Designing a nanobody against a DUF302 domain protein

The starting design was a nanobody (VHH) of 112 residues with no settled position on its target, a DUF302 domain-containing protein from Chromatiales. All structures and outcomes described here were computed by a structure prediction model, and none was measured in an experiment.

Target sequence: MLIEKKSPYDLETTCQRLTEAVKANGFGVLHVHDIKNTLEGKGIPFDPACRVFEVCNPKRAKEVLTIQISLANALPCRIAVYERDGGIIVSMMSPASILNVLSDDQTLAEIATSVEASMVTMIDQAIA

Starting nanobody: EVQLVESGGGLVQAGGSLRLSCVASGITISDDIMAWYRQPPGNERDWVATINGDSTYYADSVKGRFTVSRDNAKNTLYLQMNSLEPEDTATYYCWDQEGVIWGQGTLVTVSS

Co-folded model of the target and the binder:
């Protein structure tokens, strides 16, 4: 399930606000991928801005990986910020939806629900 | 059972003040990340303020007018709302990140 919200701010402001919101909610930003910059640096034209934030709560990551190490393929959590139709979109895949595909474990489902709620809050703060 | 109970809402004239309370039971909130949201009539729930330890964060629309705070001895989250405007009319909810739990809400109506 994809969660998308429109930002009233430009790309740089949205990204700065998202970075602060991630910190405010007890997560860290591990890396930001600037996809447009990467593609154009390799000689491939790409018009829309597109940035992907890798966000992590180390305690939650340890809990998840301790239960099922193969979920390393689904971590860290990602929030994308990109241009679409003249506006800025902040979006993420639902961690709860992803985990339901990968596991039946109830403890993992509870963790994913908590992480999802925190990430929705980060997006809400970034675009507030 | 874990519960968050908001109170302190009511009818107030523009320019007035209210203090909302959110009393937690069944959970200790002293180290939790907590937030206030509001839902204007006919609209989606909007983020208002967050408290994380000693740090506080505010939506631009309320910055300088609202203050979030916490009393650990009373296990209570507060929202002091000053210089209220009709656009602040909403049901206000508190939220606790650790418990992943919402309160039932308290209605604030600001008349012009």
């Amino acid at each position: 399930m994809l969660i998308e919200k429109k930002s009233p701010y430009d790309l740089e402001t949205t990204c700065q606000r998202l970075t602060e919101a991630v910190k405010a909610n007890g997560f860290g930003v591990l890396h930001v991928h600037d996809i447009k910059n990467t593609l154009e640096g390799k000689g491939i034209p790409f018009d829309p801005a597109c940035r992907v934030f890798e966000v992590c709560n180390p305690k939650r990551a340890k809990e998840v990986l301790t239960i099922q190490i193969s979920l390393a393929n689904a971590l860290p959590c990602r929030i994308a910020v990109y241009e679409r139709d003249g506006g800025i979109i902040v979006s993420m895949m639902s961690p709860a939806s992803i985990l339901n595909v990968l596991s039946d474990d109830q403890t993992l489902a509870e963790i994913a629900t908590s992480v999802e709620a925190s990430m929705v809050t980060m997006i809400d703060q970034a675009i507030a | 059972e874990v519960q968050l109970v908001e109170s302190g809402g009511g009818l107030v004239q523009a320019g007035g003040s209210l203090r909302l309370s959110c009393v937690a039971s069944g959970i200790t909130i002293s180290d939790d990340i907590m937030a206030w949201y509001r839902q204007p009539p006919g609209n989606e729930r909007d983020w208002v303020a967050t408290i994380n330890g000693d740090s506080t964060y505010y939506a631009d629309s309320v910055k300088g007018r609202f203050t979030v705070s916490r009393d650990n001895a009373k296990n209570t989250l507060y929202l002091q709302m000053n210089s209220l405007e009709p656009e602040d009319t909403a049901t206000y909810y508190c939220w606790d990140q650790e418990g992943v739990i919402w309160g039932q809400g308290t209605l604030v109506t600001v008349s012009s």

Residues are numbered sequentially along each chain, without an antibody numbering scheme. Every edit was made in the nanobody, and each mutant was compared with the parent sequence, meaning the best design up to that point.

1. The mutant V100H, in CDR3, came out behind the starting design in the prediction. A small hydrophobic side chain gave way to a larger, polar ring, but neither version could be placed reliably on the target, so no contact explained the difference. Valine was kept.

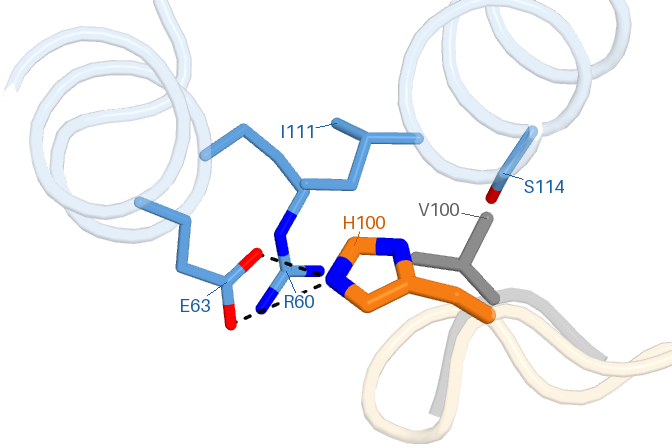
V100H near target R60, E63, I111 and S114, with the old binder laid onto the new pose, the old side chain gray, the new one orange and target residues blue. Here and below, any dashes link polar atoms that lie close in one sampled model; the discussion ignores those that don't recur across predictions.

2. Combining T50I in CDR2 with E98Q in CDR3 put the mutant far ahead in the prediction. The nanobody now had a defined pose, with I50 resting against target A24, while Q98 made no lasting contact. Replacing a hydroxyl with hydrocarbon plausibly suited the alanine's methyl group, but removing the charge at 98 may also have mattered. Both edits entered the parent sequence.

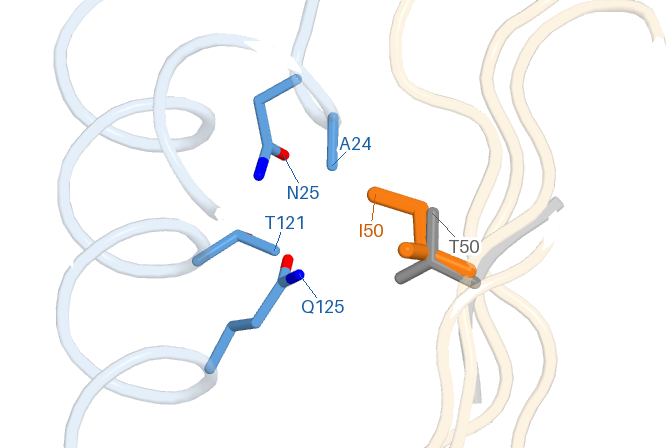
T50I with target A24, N25, T121 and Q125.

3. With I50Y and Y57F, both in CDR2, the prediction fell far behind the parent sequence. I50 had touched target A24, and Y57 had lain against target E20 and A24, but the mutant had no dependable pose. A tyrosine ring may have been too bulky for position 50, although the hydroxyl lost at 57 could have contributed.

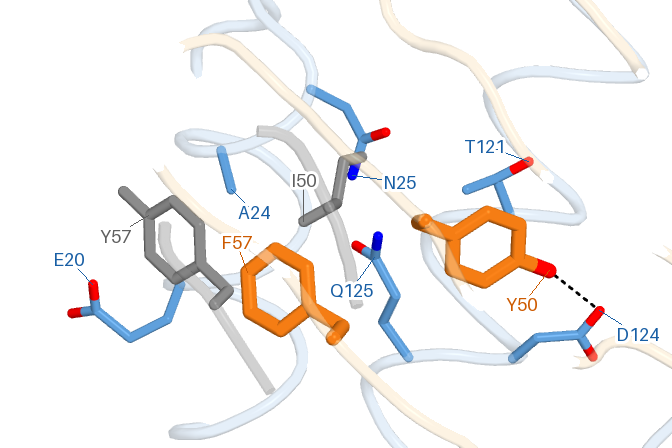
I50Y and Y57F with target E20, A24, N25, T121, D124 and Q125.

4. The pair I50V and W95R, the latter in CDR3, came out far behind. In the parent sequence, the broad ring of W95 covered target A117 and T121, and I50 reached target A24. The mutant could not be placed with any certainty. Valine shortened one hydrophobic contact and arginine brought a charge to the other, so either could have unseated it.

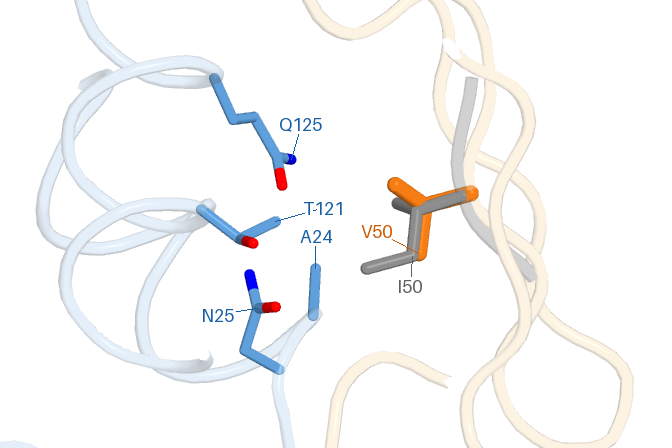
I50V laid onto the earlier design's pose, with target A24, N25, T121 and Q125.

5. Two glutamates in CDR2, N52E and Y57E, left the mutant far behind in the prediction. N52 had hydrogen-bonded to the backbone of target A24, and Y57 had leaned on target E20 and A24. No clear pose remained. Glutamate cannot donate a hydrogen bond as an amide can, and at 57 it may also have been repelled by target E20.

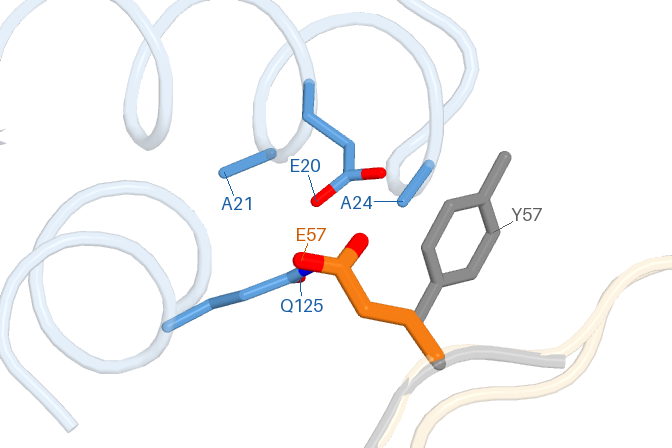
Y57E laid onto the earlier design's pose, with target E20, A21, A24 and Q125.

6. The mutant carrying I50L and Y57F came out ahead in the prediction. L50 met target A24 as isoleucine had, and F57 stayed on A24 but gave up target E20. The nanobody's Q97 also lost a hydrogen bond to the backbone of target N25, so the contacts did not account for the gain. Since this mutant differed from mutant 3 only at 50, leucine evidently suited that position much better than tyrosine. Both edits were carried forward.

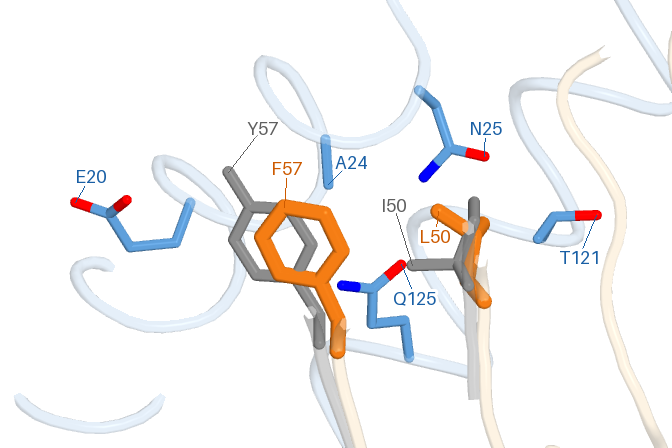
I50L and Y57F with target E20, A24, N25, T121 and Q125.

7. On its own, L50I sent the prediction far behind the new parent sequence. Leucine had sat against target A24, whereas isoleucine only grazed target A24, N25, T121 and Q125. The nanobody's Q97 shifted its hydrogen bond with target N25 to that residue's backbone. The two side chains are isomers, so shape was the likely cause: leucine branches one carbon farther from the backbone, which seemed to fit better here.

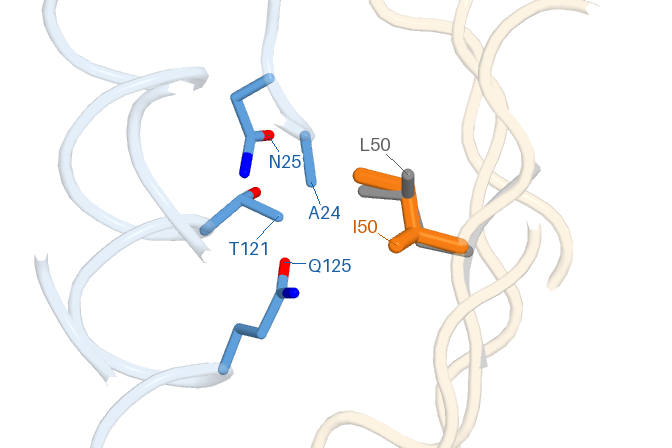
L50I with target A24, N25, T121 and Q125.

8. The single CDR3 edit Q97P came out far ahead. Glutamine had hydrogen-bonded to target N25 and S118 and rested on the latter, while proline merely brushed target S114, A117, S118 and T121. The new contacts appeared next door: the nanobody's Q98 backbone bonded to target S114, and its V100 settled against target T113. Proline restricts the backbone, and it probably held the loop in a shape that suited this helix, outweighing the lost bonds. P97 joined the parent sequence.

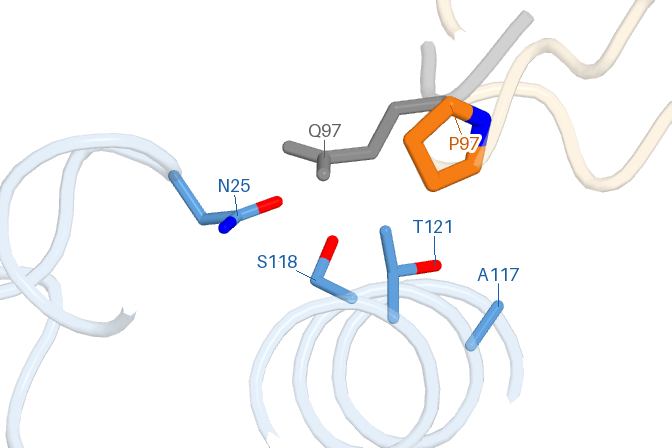
Q97P with target N25, A117, S118 and T121.

9. Two conservative CDR3 edits, Q98N and V100I, placed the mutant behind in the prediction. N98 preserved the backbone hydrogen bond to target S114. Valine had touched target T113, S114 and A117, but isoleucine no longer met A117. The longer side chain may have sat less snugly along the helix, though the shorter amide at 98 could not be ruled out as a cause.

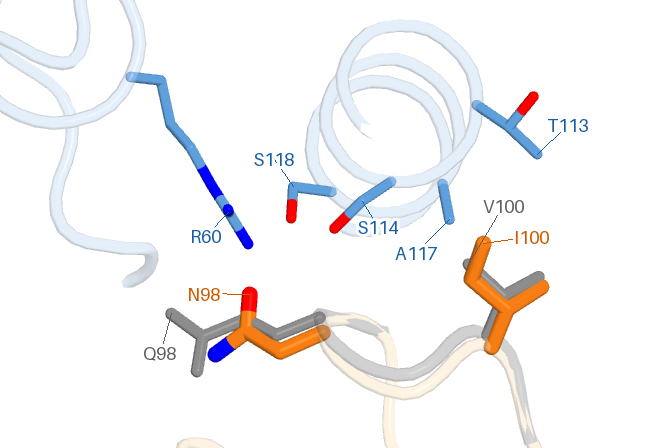
V100I and Q98N with target R60, T113, S114, A117 and S118.

10. When N52D and F57L were made together in CDR2, the mutant came out far behind. Both original residues had engaged target A24, N52 through a hydrogen bond to its backbone and F57 through its ring, and the mutant had no stable placement. Aspartate has asparagine's shape without its donor group, and leucine lacks a flat aromatic face. Either loss might have loosened the hold on A24.

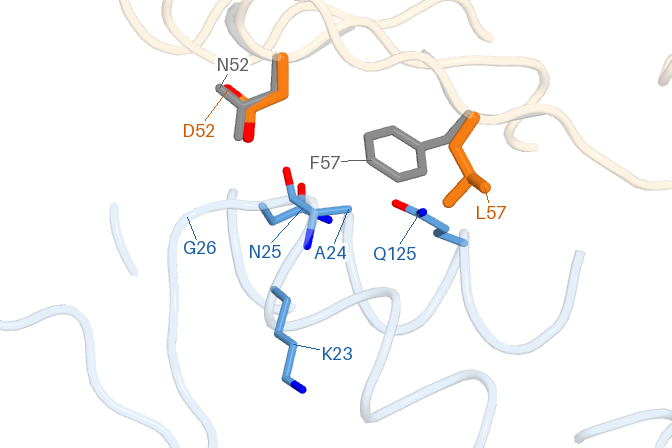
N52D and F57L laid onto the earlier design's pose, with target K23, A24, N25, G26 and Q125.

11. The prediction put F57E with Q98L far behind the parent sequence. The pose became uncertain, leaving no evidence of the ring contact with target A24 or the backbone bond to target S114. As in mutant 5, a carboxylate seemed a poor partner for a methyl group. Leucine could in principle have kept the backbone bond, so its share of the loss was unclear.

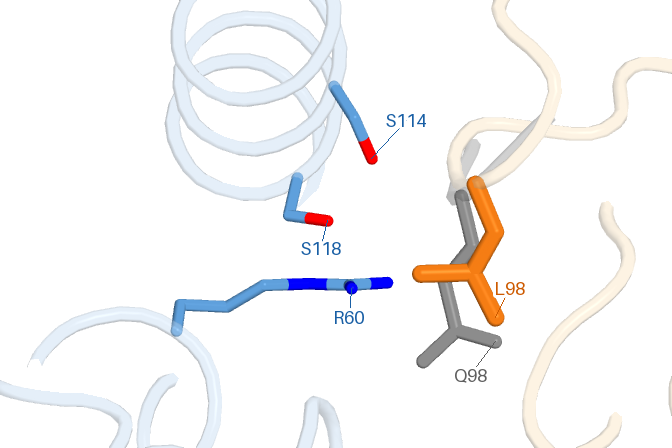
Q98L with target R60, S114 and S118.

12. The CDR3 pair W95F and P97R also came out far behind. W95 had lain on target A117 and hydrogen-bonded to target T121, with P97 lightly touching the same helix, but the mutant found no consistent position. Phenylalanine lacks the ring NH of tryptophan, and arginine replaced a compact, rigid residue with a long, charged one. Both changes could have disturbed the loop's fit.

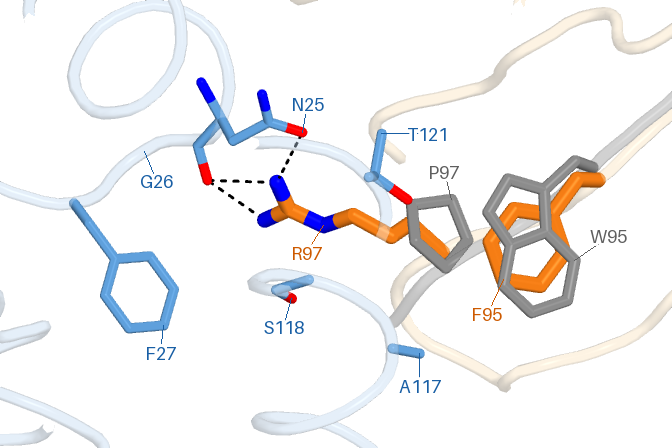
P97R and W95F with target N25, G26, F27, A117, S118 and T121.

13. Editing the same positions to W95L and P97F left the mutant far behind in the prediction. F97 lay against target A117, S118 and T121 and made a backbone bond to target S114, and framework Y37 gained a hydrogen bond to T121. However, L95 only skimmed T121, and Q98 lost its own bond to S114. The new contacts apparently did not make up for what tryptophan and proline had provided together.

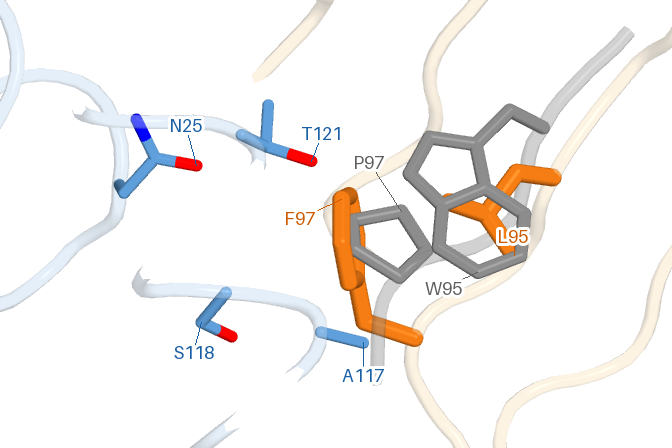
P97F and W95L with target N25, A117, S118 and T121.

14. I33Q in CDR1, combined with P97Q, came out far behind. I33 had rested against target N25, and P97 had lain lightly along the helix around target S118. The mutant lacked a trustworthy pose. Undoing the proline was expected to be costly after mutant 8, but glutamine at 97 had allowed a pose before, so losing the hydrophobic side chain at 33 probably added to the damage.

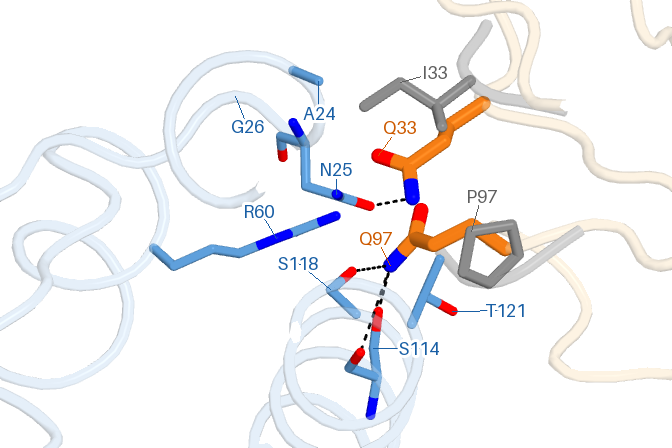
I33Q and P97Q with target A24, N25, G26, R60, S114, S118 and T121.

15. For I33M with Q98W, the prediction was again far behind the parent sequence. The model could no longer seat the nanobody, whose I33 had met target N25 and whose Q98 backbone had bonded to target S114. Methionine is hydrophobic but more flexible than isoleucine, and tryptophan may have crowded the loop. Their effects could not be separated.

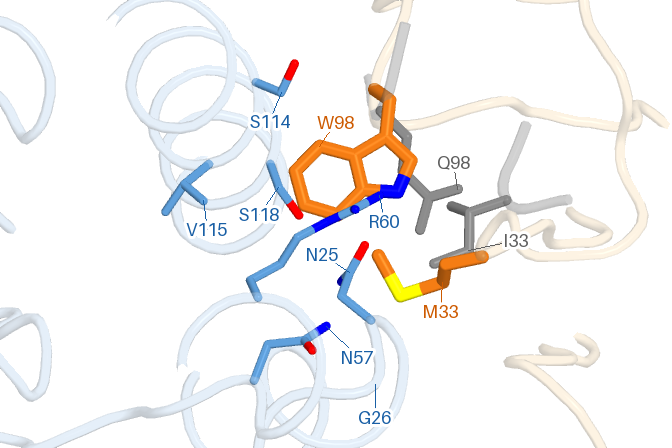
Q98W and I33M with target N25, G26, N57, R60, S114, V115 and S118.

16. The mutant with L50I and W95F came out behind. Since the proline edit, L50 had made only glancing contact with target A24, N25, T121 and Q125, and isoleucine did the same. F95 just reached target A117 and T121, without tryptophan's close packing or its hydrogen bond to T121. That was the visible loss, although mutant 7 suggested a cost for isoleucine too. The pose survived F95 here, pointing to arginine as the larger problem in mutant 12.

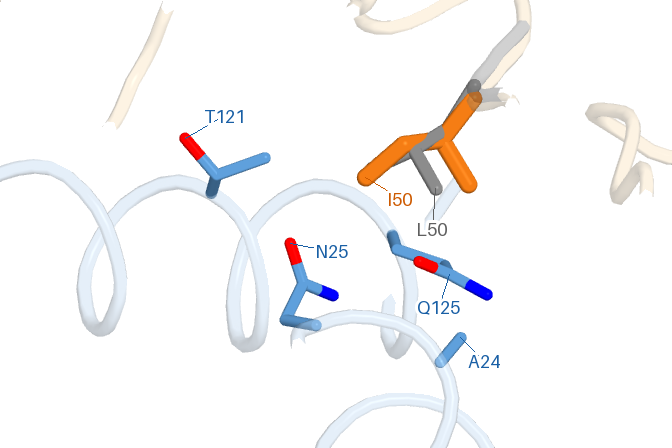
L50I with target A24, N25, T121 and Q125.

17. Restoring two starting residues, with F57Y and P97Q, put the mutant far behind in the prediction. Tyrosine met target A24 just as phenylalanine had. Q97 recovered its hydrogen bonds to target N25 and S118, while Q98 lost its backbone bond to target S114. This mirrored mutant 8 and suggested that the loop's shape mattered more than glutamine's bonds, though the hydroxyl at 57 was not tested separately.

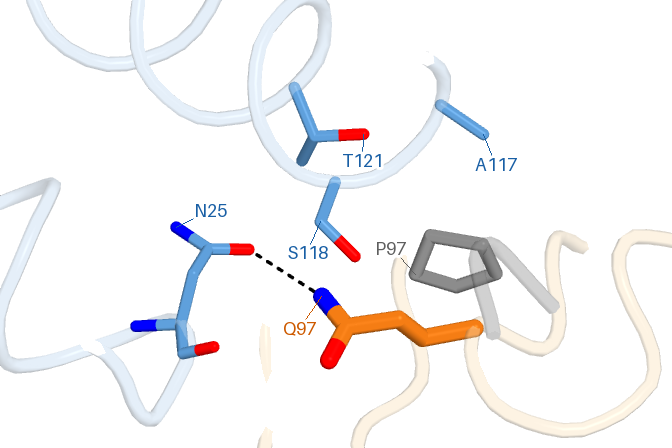
P97Q with target N25, A117, S118 and T121.

18. Together, F57M and V100T came out far behind. Methionine only brushed target A24 and Q125, where the ring had sat firmly on A24. Threonine kept target T113 but lost valine's contacts with target S114 and A117. Because threonine is about the size of valine, its polar hydroxyl was a plausible cause, alongside the missing ring at 57.

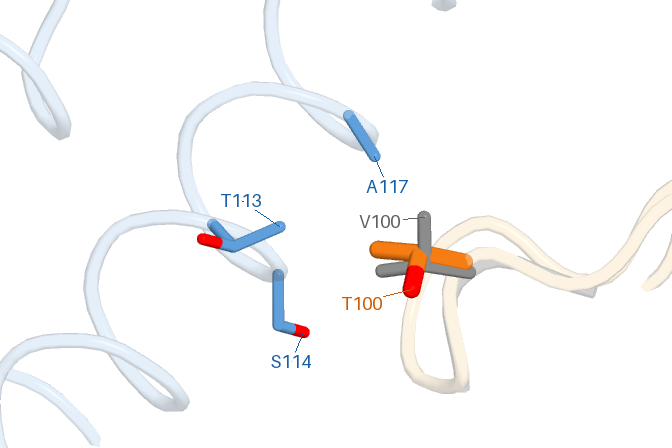
V100T with target T113, S114 and A117.

19. With L50I and Q98K, the mutant finished far behind in the prediction. L50 had lightly touched the patch around target A24, and the Q98 backbone had bonded to target S114, but the mutant had no well-defined pose. Isoleucine had allowed a pose in mutants 7 and 16, so suspicion fell on lysine, whose positive charge may have been unwelcome near target R60.

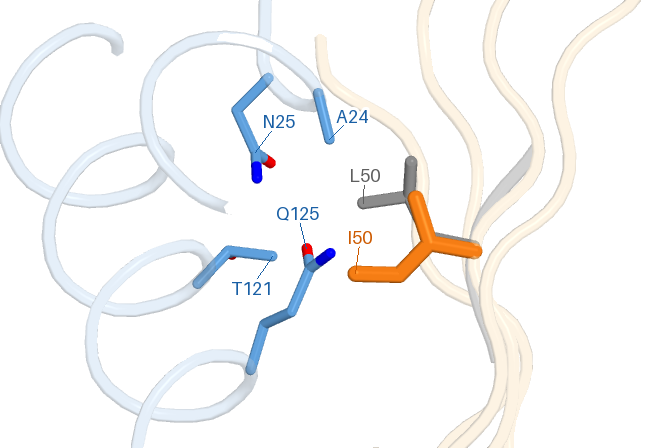
L50I laid onto the earlier design's pose, with target A24, N25, T121 and Q125.

The best design overall was mutant 8, which carried T50L, Y57F, Q97P and E98Q relative to the start. It came out far ahead of the starting design, and its interface was predicted with confidence.

Final nanobody: EVQLVESGGGLVQAGGSLRLSCVASGITISDDIMAWYRQPPGNERDWVALINGDSTFYADSVKGRFTVSRDNAKNTLYLQMNSLEPEDTATYYCWDPQGVIWGQGTLVTVSS

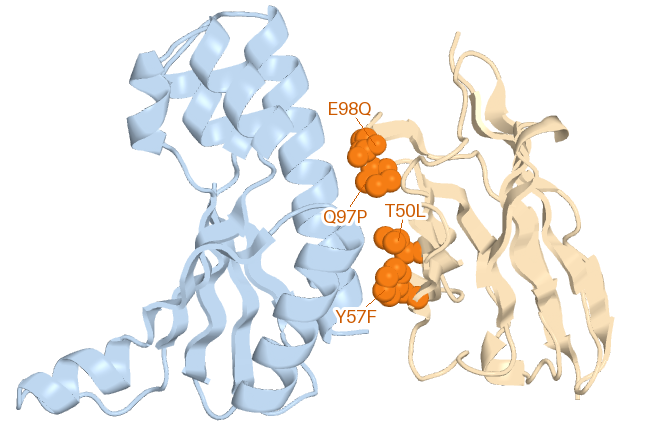
The whole final complex, with the target pale blue, the nanobody pale orange and the side chains that differ from the start as orange spheres.

The predictions favored a binder that spanned two helical stretches of this target. Around target A24 and N25, they favored hydrophobic I33, leucine at 50, an amide at 52 to bond with the target backbone, and an aromatic ring at 57. Along target T113 to T121, they favored tryptophan at 95 for both packing and hydrogen bonding, proline at 97, neutral glutamine at 98 with its backbone bonded to target S114, and small, nonpolar valine at 100.

The framework completed the modelled interface, although these positions were never edited. Y37 touched and hydrogen-bonded to target D124, W47 lay against target D124, Q125 and A128, and the nanobody's D60 formed a salt bridge with target R17.

The predictions went against acids at 52 and 57, positive charges at 95, 97 and 98, smaller side chains at 95, bulky ones at 98, and polar ones at 33 and 100. Most of these were tried in pairs, so they were less firmly established than the preferences for leucine over isoleucine at 50 and proline over glutamine at 97. In both of those single edits, shape appeared to matter more than hydrogen bonding by a side chain.